Target, a DinB family protein from Streptomyces aurantiacus: MPTWSGHSGPGRVPDAARHGRVHPLIAHPRSIRGGRNARSTLALKCAGLDDTQARRTAVVPSSMTMIGLGQHLAEIERNWFSRVFAGEDVALLFGDHGGFGFTLDPDRTLQEALATWQTEVERSRELIADAPLDAPGRLSQENATVLGKDSEFLRWILLHMIEEYARHNGHADLIREAVDGVTGA

Starting nanobody, numbered sequentially along the chain: QVQLQESGGGLVQPGGSLRLSCAASGRTFRFFRMGWFRQAPGKGREFVASISWSGGNTDYTDSVKGRFTISRDNAKNTMYLQMNNLKPEDTATYYCARIKPYKRDLTEESVDHWGQGTQVTVSS

Predicted starting complex, target first:
Amino acid sequence: MPTWSGHSGPGRVPDAARHGRVHPLIAHPRSIRGGRNARSTLALKCAGLDDTQARRTAVVPSSMTMIGLGQHLAEIERNWFSRVFAGEDVALLFGDHGGFGFTLDPDRTLQEALATWQTEVERSRELIADAPLDAPGRLSQENATVLGKDSEFLRWILLHMIEEYARHNGHADLIREAVDGVTGA
Amino acid sequence: QVQLQESGGGLVQPGGSLRLSCAASGRTFRFFRMGWFRQAPGKGREFVASISWSGGNTDYTDSVKGRFTISRDNAKNTMYLQMNNLKPEDTATYYCARIKPYKRDLTEESVDHWGQGTQVTVSS
Repeated sequence: MPTWSGHSGPGRVPDAARHGRVHPLIAHPRSIRGGRNARSTLALKCAGLDDTQARRTAVVPSSMTMIGLGQHLAEIERNWFSRVFAGEDVALLFGDHGGFGFTLDPDRTLQEALATWQTEVERSRELIADAPLDAPGRLSQENATVLGKDSEFLRWILLHMIEEYARHNGHADLIREAVDGVTGA
Repeated sequence: QVQLQESGGGLVQPGGSLRLSCAASGRTFRFFRMGWFRQAPGKGREFVASISWSGGNTDYTDSVKGRFTISRDNAKNTMYLQMNNLKPEDTATYYCARIKPYKRDLTEESVDHWGQGTQVTVSS
């Protein structure tokens, strides 16, 4: 089973010279800190599914499921805000063999996965609420080697989370359509 | 919005023990690293101990290692400092502190909220 990491590859490291235009929704302080639109979209795409539907690998040959996406985004939240930003040495939510959230526990429900994700979102919001955008997080030794630096600013972390949610909300759109025909962005 | 209240200070003989408590208001206690600082007369506040939000990582200033134990109960929004084998140099006002998540050096600048303080006096 492949392990999915929430960080970009070596060529995606932001630097100070990358001050190009920022999309207006991304630049708004409340939108950046809260991640409200992207996070709400995930919850909306899960609404109305039962657990059989949420466990379905509906977009062949992908093994992604709606439950797995929720769990994966919970791990991404924990990694970037609790570990990187806040420096906490906390365990993976779904264990060392949990595929960074994509490997499903047979008994895990969609509601339980979403509750775990919401708890991580709440923690992320509290941790950053009063932090300046140039507050540094500490990268793991592995990520520091790959990215060529030992820290990332909160600003970059927030942009990376927008990228993660945009990508995975796109995955959720396709899974939902394949599962029950519901469409929409 | 965050309020921190210390208790458990007092007068104790050298070699004695005290347990300090810090009651926190609000649910954000469980998300933050917390710590104890102390201030002796005529000095600045110095770091004593810290504990991660999960309780898994603790730090201590060298002079208290092996004698002091920091702990937390997130369900009760309470942090503790068990102080054993107290010495006269431990005499100070002890402050509960919430530590900014992005700060790595444990100085007064790393704290965003302080308690009122509780006096610990170690004297024969």

Every structure and change in binding described here is predicted, not measured.

Q: In the nanobody's CDR1, Arg27 forms a salt bridge with target Glu122, and Arg33 grazes target Ala86, Gly87 and Glu88. What does R27K + R33G do?

A: It ranks far lower than the starting design, which remains the incumbent. The model finds no reliable binding arrangement. Lysine keeps the charge with less reach, while glycine may loosen the loop.

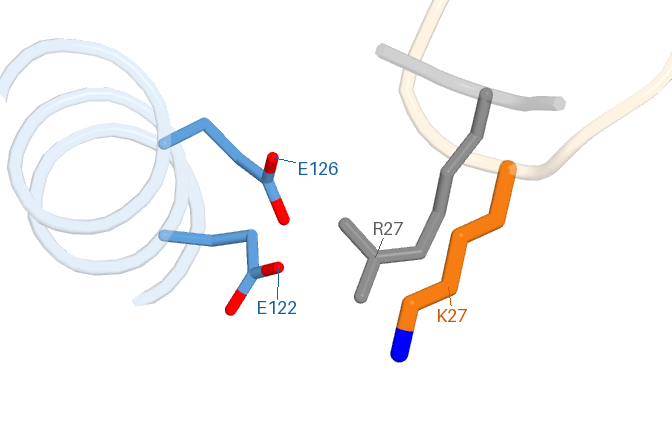
R27K near target Glu122 and Glu126, with the old side chain gray, the new one orange and target residues blue. Dashes in these pictures mark polar contacts in a single prediction; a bond that most other predictions lack is treated as absent in the text.

Q: Thr28 in CDR1 rests on target Glu126, and Ser54 in CDR2 brushes target Glu88 and Val90. How does T28I + S54L fare?

A: Computed binding is about unchanged, so the incumbent stays. Neither greasy newcomer holds a steady contact. Phe31 gains a backbone hydrogen bond to target Arg123, perhaps offsetting losses that include Arg27's salt bridge.

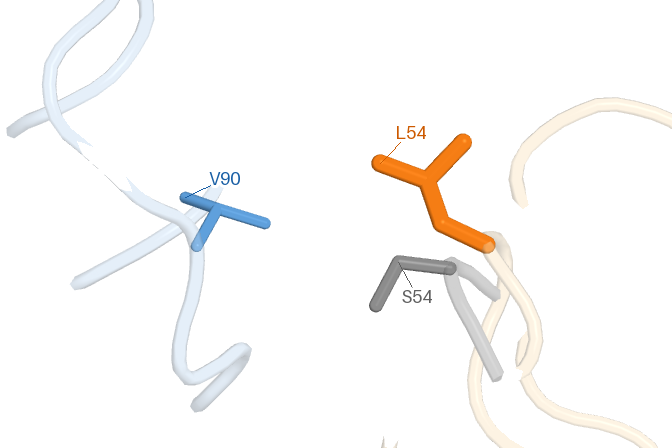
S54L beside target Val90.

Q: Phe31 in CDR1 lies against target Glu122, Arg123 and Glu126, while Arg33 touches only lightly. What follows from F31R + R33V?

A: Predicted binding is far weaker, with no dependable complex. The aromatic face at 31 may be missed, though Arg33 is gone too.

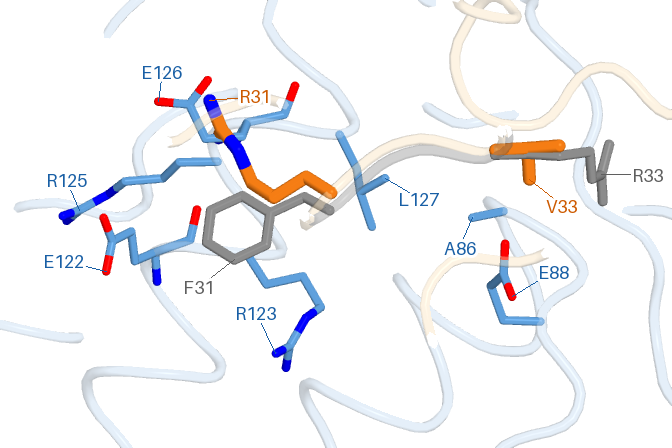
F31R + R33V laid onto the incumbent's pose, near target Glu88, Glu122, Arg123 and Glu126.

Q: Ser52 in CDR2 skims target Glu88. Arg104 in CDR3 hydrogen-bonds to the target's Phe85 backbone, near the like charge of target Arg138. What about S52I + R104L?

A: The variant is far less likely to bind, by the model, and has no trustworthy placement. Isoleucine might crowd CDR2, but no contacts are available to check.

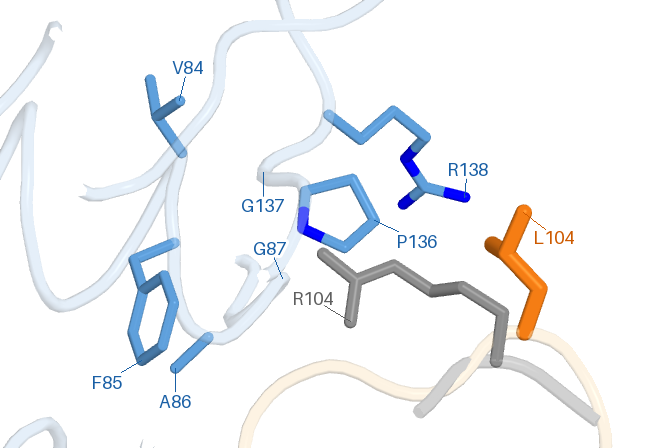
R104L laid onto the incumbent's pose, near target Phe85 and Arg138.

Q: S54P + R104M replaces that same hydrogen-bonding arginine and the lightly touching Ser54. Where does it rank?

A: Far lower, and the docking is uncertain. Proline could distort CDR2, though its effect cannot be separated from methionine's.

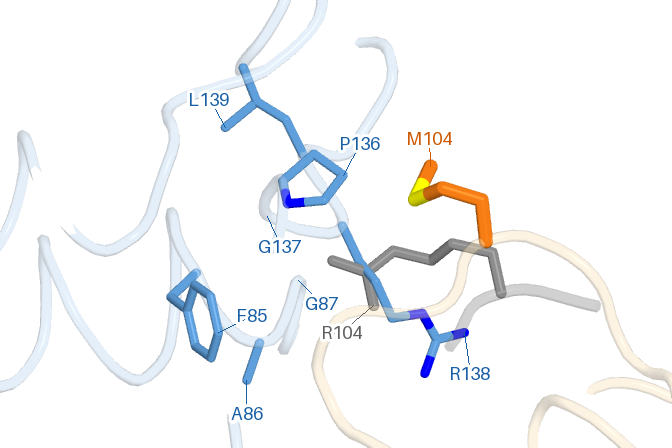
R104M near target Phe85 and Arg138.

Q: Phe32 in CDR1 leans on target Glu126 and Leu127, and Pro101 in CDR3 nestles against target Phe85, Ala86 and Leu127. What happens with F32L + P101E?

A: Computed binding drops sharply, and no convincing complex emerges. A charged glutamate probably suits this nonpolar patch poorly, and leucine offers less surface than phenylalanine.

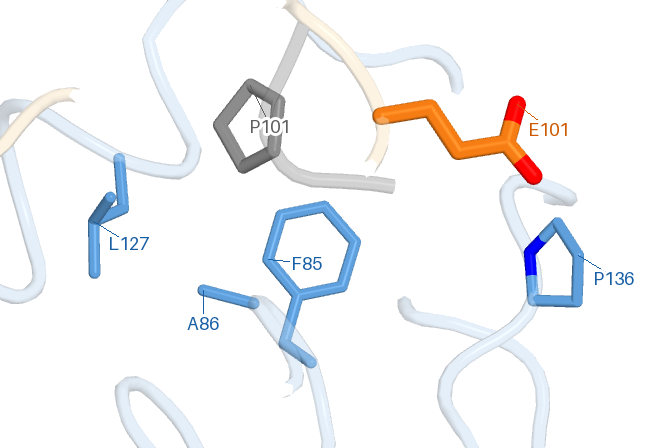
P101E laid onto the incumbent's pose, near target Phe85, Ala86 and Leu127.

Q: Tyr102 in CDR3 covers target Phe85, Ala131, Pro132 and Ala135, while Arg104 bonds to the target backbone. What comes of Y102W + R104Q?

A: It ranks about level, and the incumbent stays. Trp102 keeps tyrosine's contacts and adds target Asp130. Gln104 exchanges the hydrogen bond and charge repulsion for contact with target Arg138. Another aromatic at 102 and a neutral residue at 104 appear tolerable together.

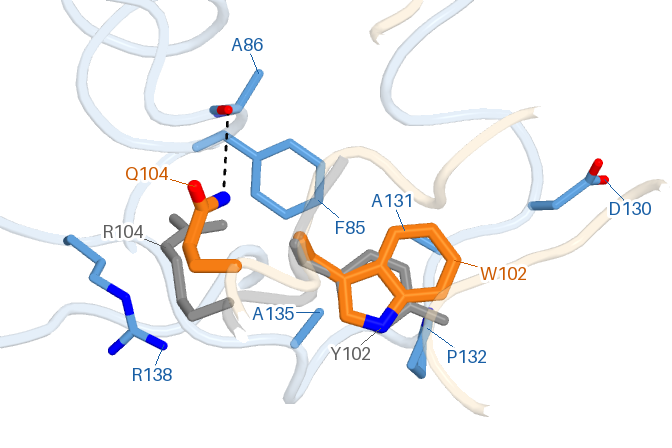
Y102W + R104Q among target Phe85, Asp130, Pro132 and Arg138.

Q: Trp53 in CDR2 presses on target Glu88, Val90 and Arg123, with a backbone hydrogen bond to Glu88. Arg98 in CDR3 just reaches target Asp130. What does W53Y + R98T bring?

A: Predicted binding is weaker. Tyr53 keeps the backbone bond and adds a hydrogen bond to target Ser82, while Thr98 makes no lasting contact. Other hydrogen bonds form nearby, but CDR1 loses Arg27's salt bridge and Phe32's contact with target Glu126, which may outweigh them.

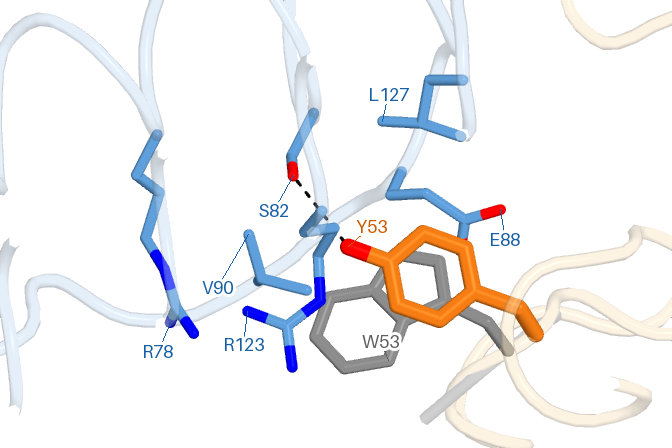
W53Y near target Ser82, Glu88, Arg123 and Leu127.

Q: W53G + N57S changes the same well-connected tryptophan, plus CDR2's Asn57, which grazes target Asp89. How does it compare?

A: It ranks higher and becomes the incumbent. Gly53 retains only the backbone bond to target Glu88, and Ser57 has no steady partner. In CDR3, Lys103 gains a backbone hydrogen bond to target Arg138, while Pro101 and Arg104 release target Phe85. Binder Arg33 also nears Arg138. Less bulk in CDR2 may let the nanobody settle differently.

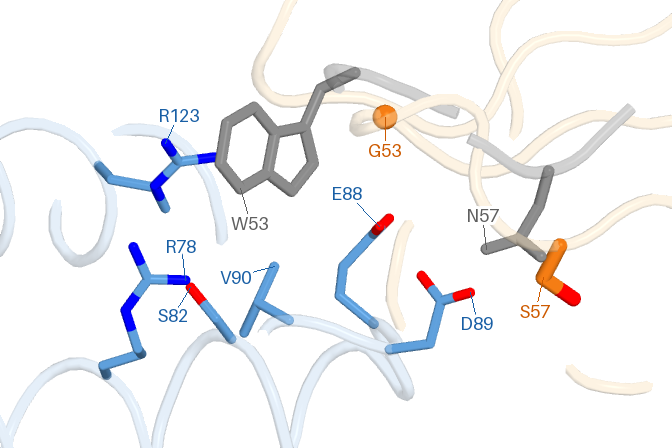
W53G + N57S near target Glu88, Asp89, Val90 and Arg123.

Q: Phe31 still meets target Glu122, Arg123 and Glu126, and Pro101 touches target Ala86 and Leu127. What is the effect of F31L + P101R?

A: By the model, binding becomes much less likely, with no credible arrangement. Leucine lacks the flat ring, and arginine is probably too long and charged for proline's site.

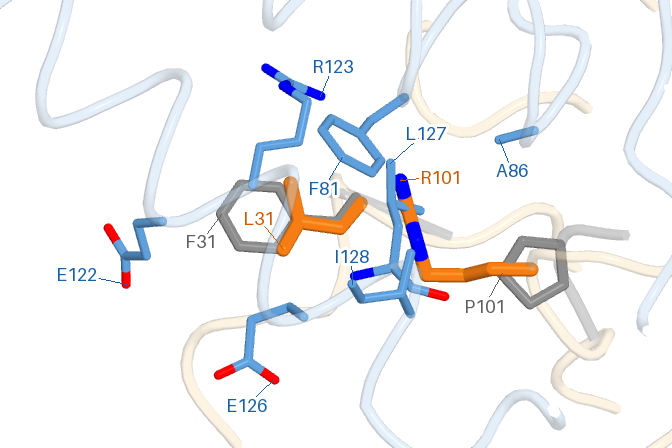
F31L + P101R laid onto the incumbent's pose, near target Ala86, Arg123, Glu126 and Leu127.

Q: Phe31 and Phe32 together cover the target helix from Glu122 to Leu127. How does F31I + F32V do?

A: Computed binding goes far down, and the model cannot place the nanobody reliably. Smaller branched side chains presumably cover that helix less well than two rings.

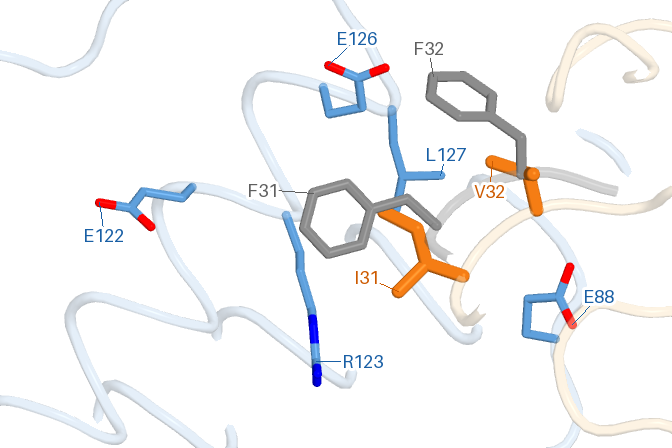
F31I + F32V beside target Glu122, Arg123, Glu126 and Leu127.

Q: Gly56 in CDR2 has no regular target contact, while Pro101 sits on target Ala86 and Leu127. What does G56N + P101N give?

A: A far lower rank and no well-defined complex. This polar replacement, like the charged ones, may forfeit proline's nonpolar fit and rigidity, though Gly56 could matter for loop shape.

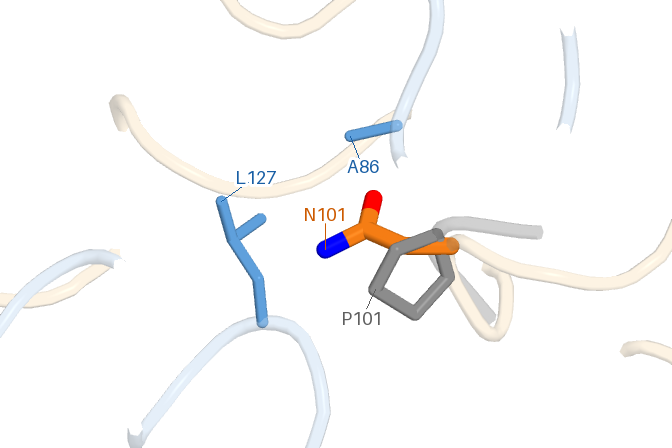
P101N near target Ala86 and Leu127.

Q: Arg33 now lies near the like charge of target Arg138, and Tyr102 rests on the target patch around Phe85 and Pro132. What happens with R33T + Y102R?

A: Predicted binding is much weaker, with no secure placement. Arginine likely replaces an aromatic poorly on this nonpolar surface, and losing Arg33 may cost more than relieving its repulsion gains.

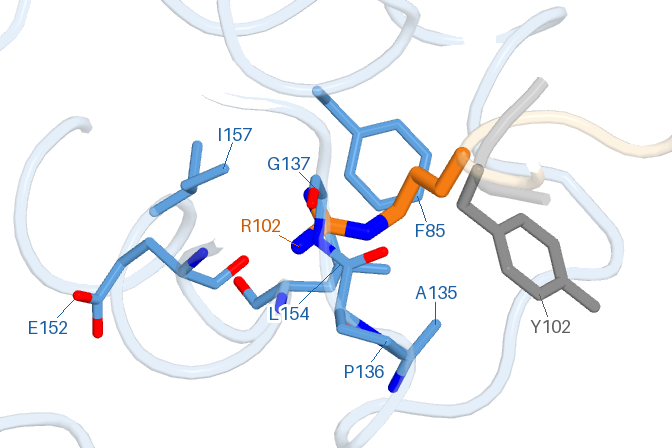
Y102R laid onto the incumbent's pose, near target Phe85, Ala135 and Pro136.

Q: Gly53 and Lys103 make backbone hydrogen bonds to target Glu88 and Arg138, respectively. Where does G53W + K103M land?

A: It ranks far lower. Trp53 recovers its side-chain contacts and Pro101 regains target Phe85, but both backbone bonds vanish. Those bonds may matter more here than added contact surface.

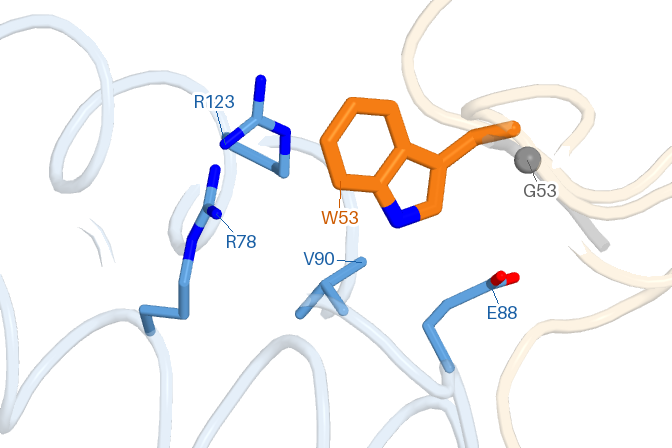
G53W near target Glu88, Val90 and Arg123.

Q: Phe31 lies on target Glu122, Arg123 and Glu126, while Asp112 in CDR3 is close to the like-charged target Asp130. What about F31Y + D112S?

A: Computed binding goes up, making this the incumbent. Tyr31 keeps a ring against target Arg123 and Glu126 and hydrogen-bonds to Glu122. Ser112 holds no steady contact but removes a negative charge near Asp130. Either could help. Pro101 and Arg104 return to target Phe85, and Lys103 loses its backbone bond.

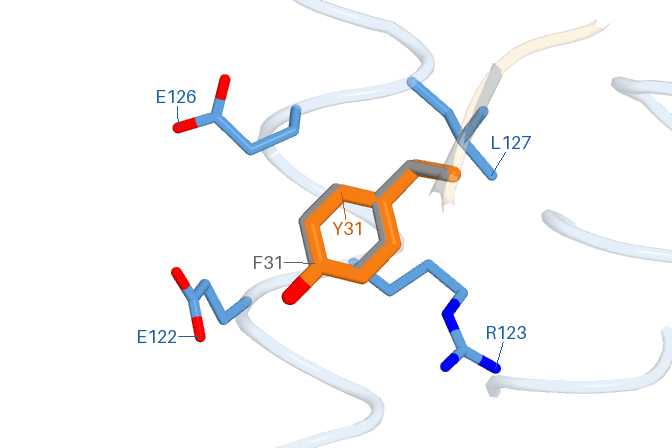
F31Y beside target Glu122, Arg123 and Glu126.

Q: Arg27 now only brushes target Glu122, and Arg104 bonds to the target's Phe85 backbone near Arg138. What does R27Y + R104I do?

A: Predicted binding is stronger, and both substitutions carry forward. Ile104 lies against target Arg138 and Gln141, plausibly replacing repulsion with close packing. Tyr27 only grazes target Glu126, but Thr28 now hydrogen-bonds to it. Leucine and methionine at 104 fared poorly with different partners in an earlier design, so hydrophobicity alone cannot explain this.

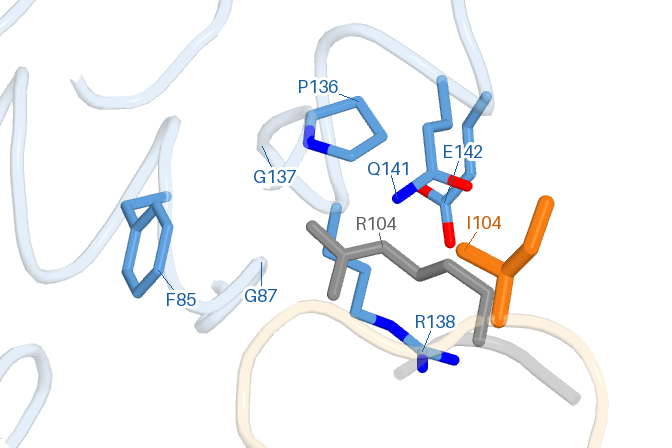
R104I near target Arg138, Gln141 and Glu142.

Q: Tyr31 rests on target Arg123 and Glu126. Arg33 now hydrogen-bonds to the target's Gly87 backbone and lies against Arg138. How does Y31Q + R33K fare?

A: The design is far less likely to bind, by the model. Gln31 hydrogen-bonds to both of tyrosine's partners, but Lys33 keeps only the repulsion with Arg138. Pro101 loses target Leu127, and Ile104 loses Arg138. Ring shape and arginine's flat, hydrogen-bonding tip may both matter.

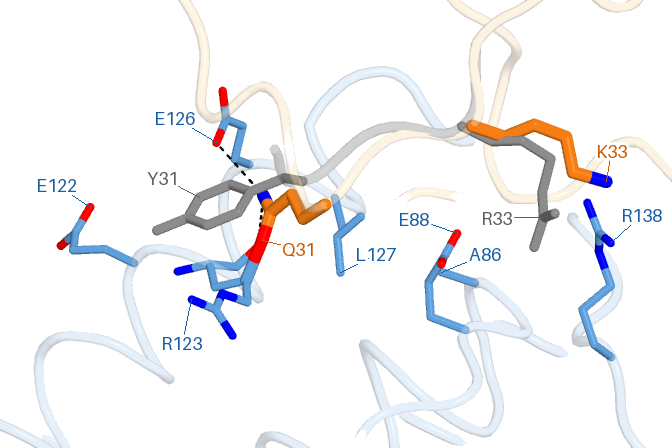
Y31Q + R33K near target Arg123, Glu126 and Arg138.

Q: Tyr27 skims target Glu126, and Tyr31 covers target Arg123 and Glu126. What follows from Y27W + Y31P?

A: Computed binding falls steeply. Trp27 settles on Glu126 and Pro31 touches target Arg123 and Leu127, but Gly53 loses its backbone bond, and binder Arg30 approaches target Arg78 and Arg123. Proline may reshape CDR1, bringing positive charges together.

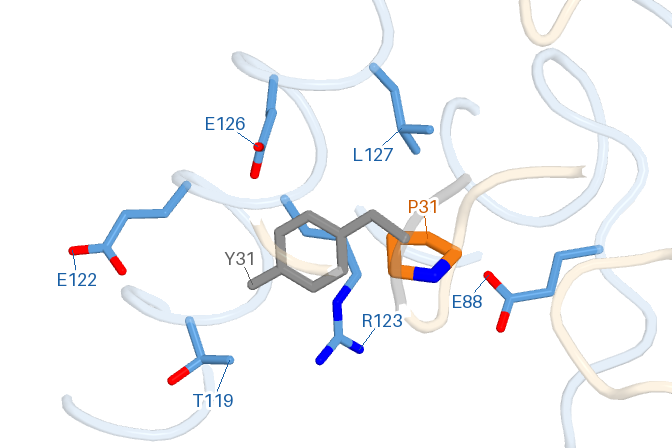
Y31P near target Arg123, Glu126 and Leu127.

The best design comes from round 16 and carries R27Y + F31Y + W53G + N57S + R104I + D112S. It ranks far higher than the start, with a confidently predicted interface.

Final nanobody: QVQLQESGGGLVQPGGSLRLSCAASGYTFRYFRMGWFRQAPGKGREFVASISGSGGSTDYTDSVKGRFTISRDNAKNTMYLQMNNLKPEDTATYYCARIKPYKIDLTEESVSHWGQGTQVTVSS

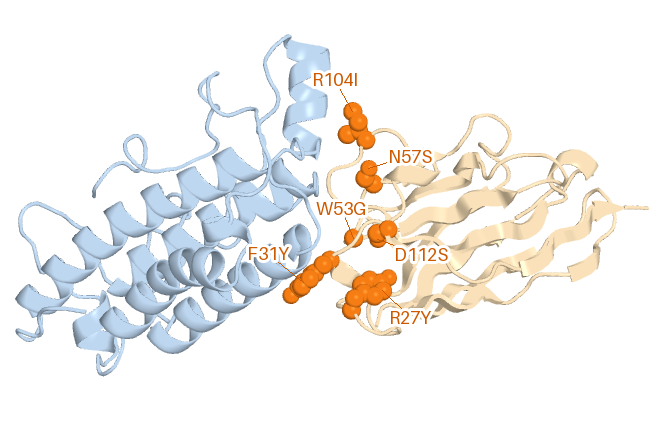
The final complex, with the target pale blue, the binder pale orange and side chains that differ from the start as orange spheres.

Since every round pairs two substitutions, lessons about single positions are inferences. Along the target helix bearing Arg123, Glu126 and Leu127, the predictions favor aromatic rings at binder positions 31 and 32, with Thr28 hydrogen-bonding to Glu126. On the nonpolar surface around target Phe85, Ala86 and Pro132, they favor proline at 101 and an aromatic at 102.

Beside target Arg138, they favor isoleucine at 104 and, despite the like charge, arginine at 33. Gly53 and Lys103 supply backbone hydrogen bonds to target Glu88 and Arg138, with a small residue at 53 apparently sufficient, and a neutral 112 avoids repelling target Asp130. The predictions argue against removing the rings at 31 or 32, replacing Arg33, putting polar or charged residues at 101, or placing arginine at 102.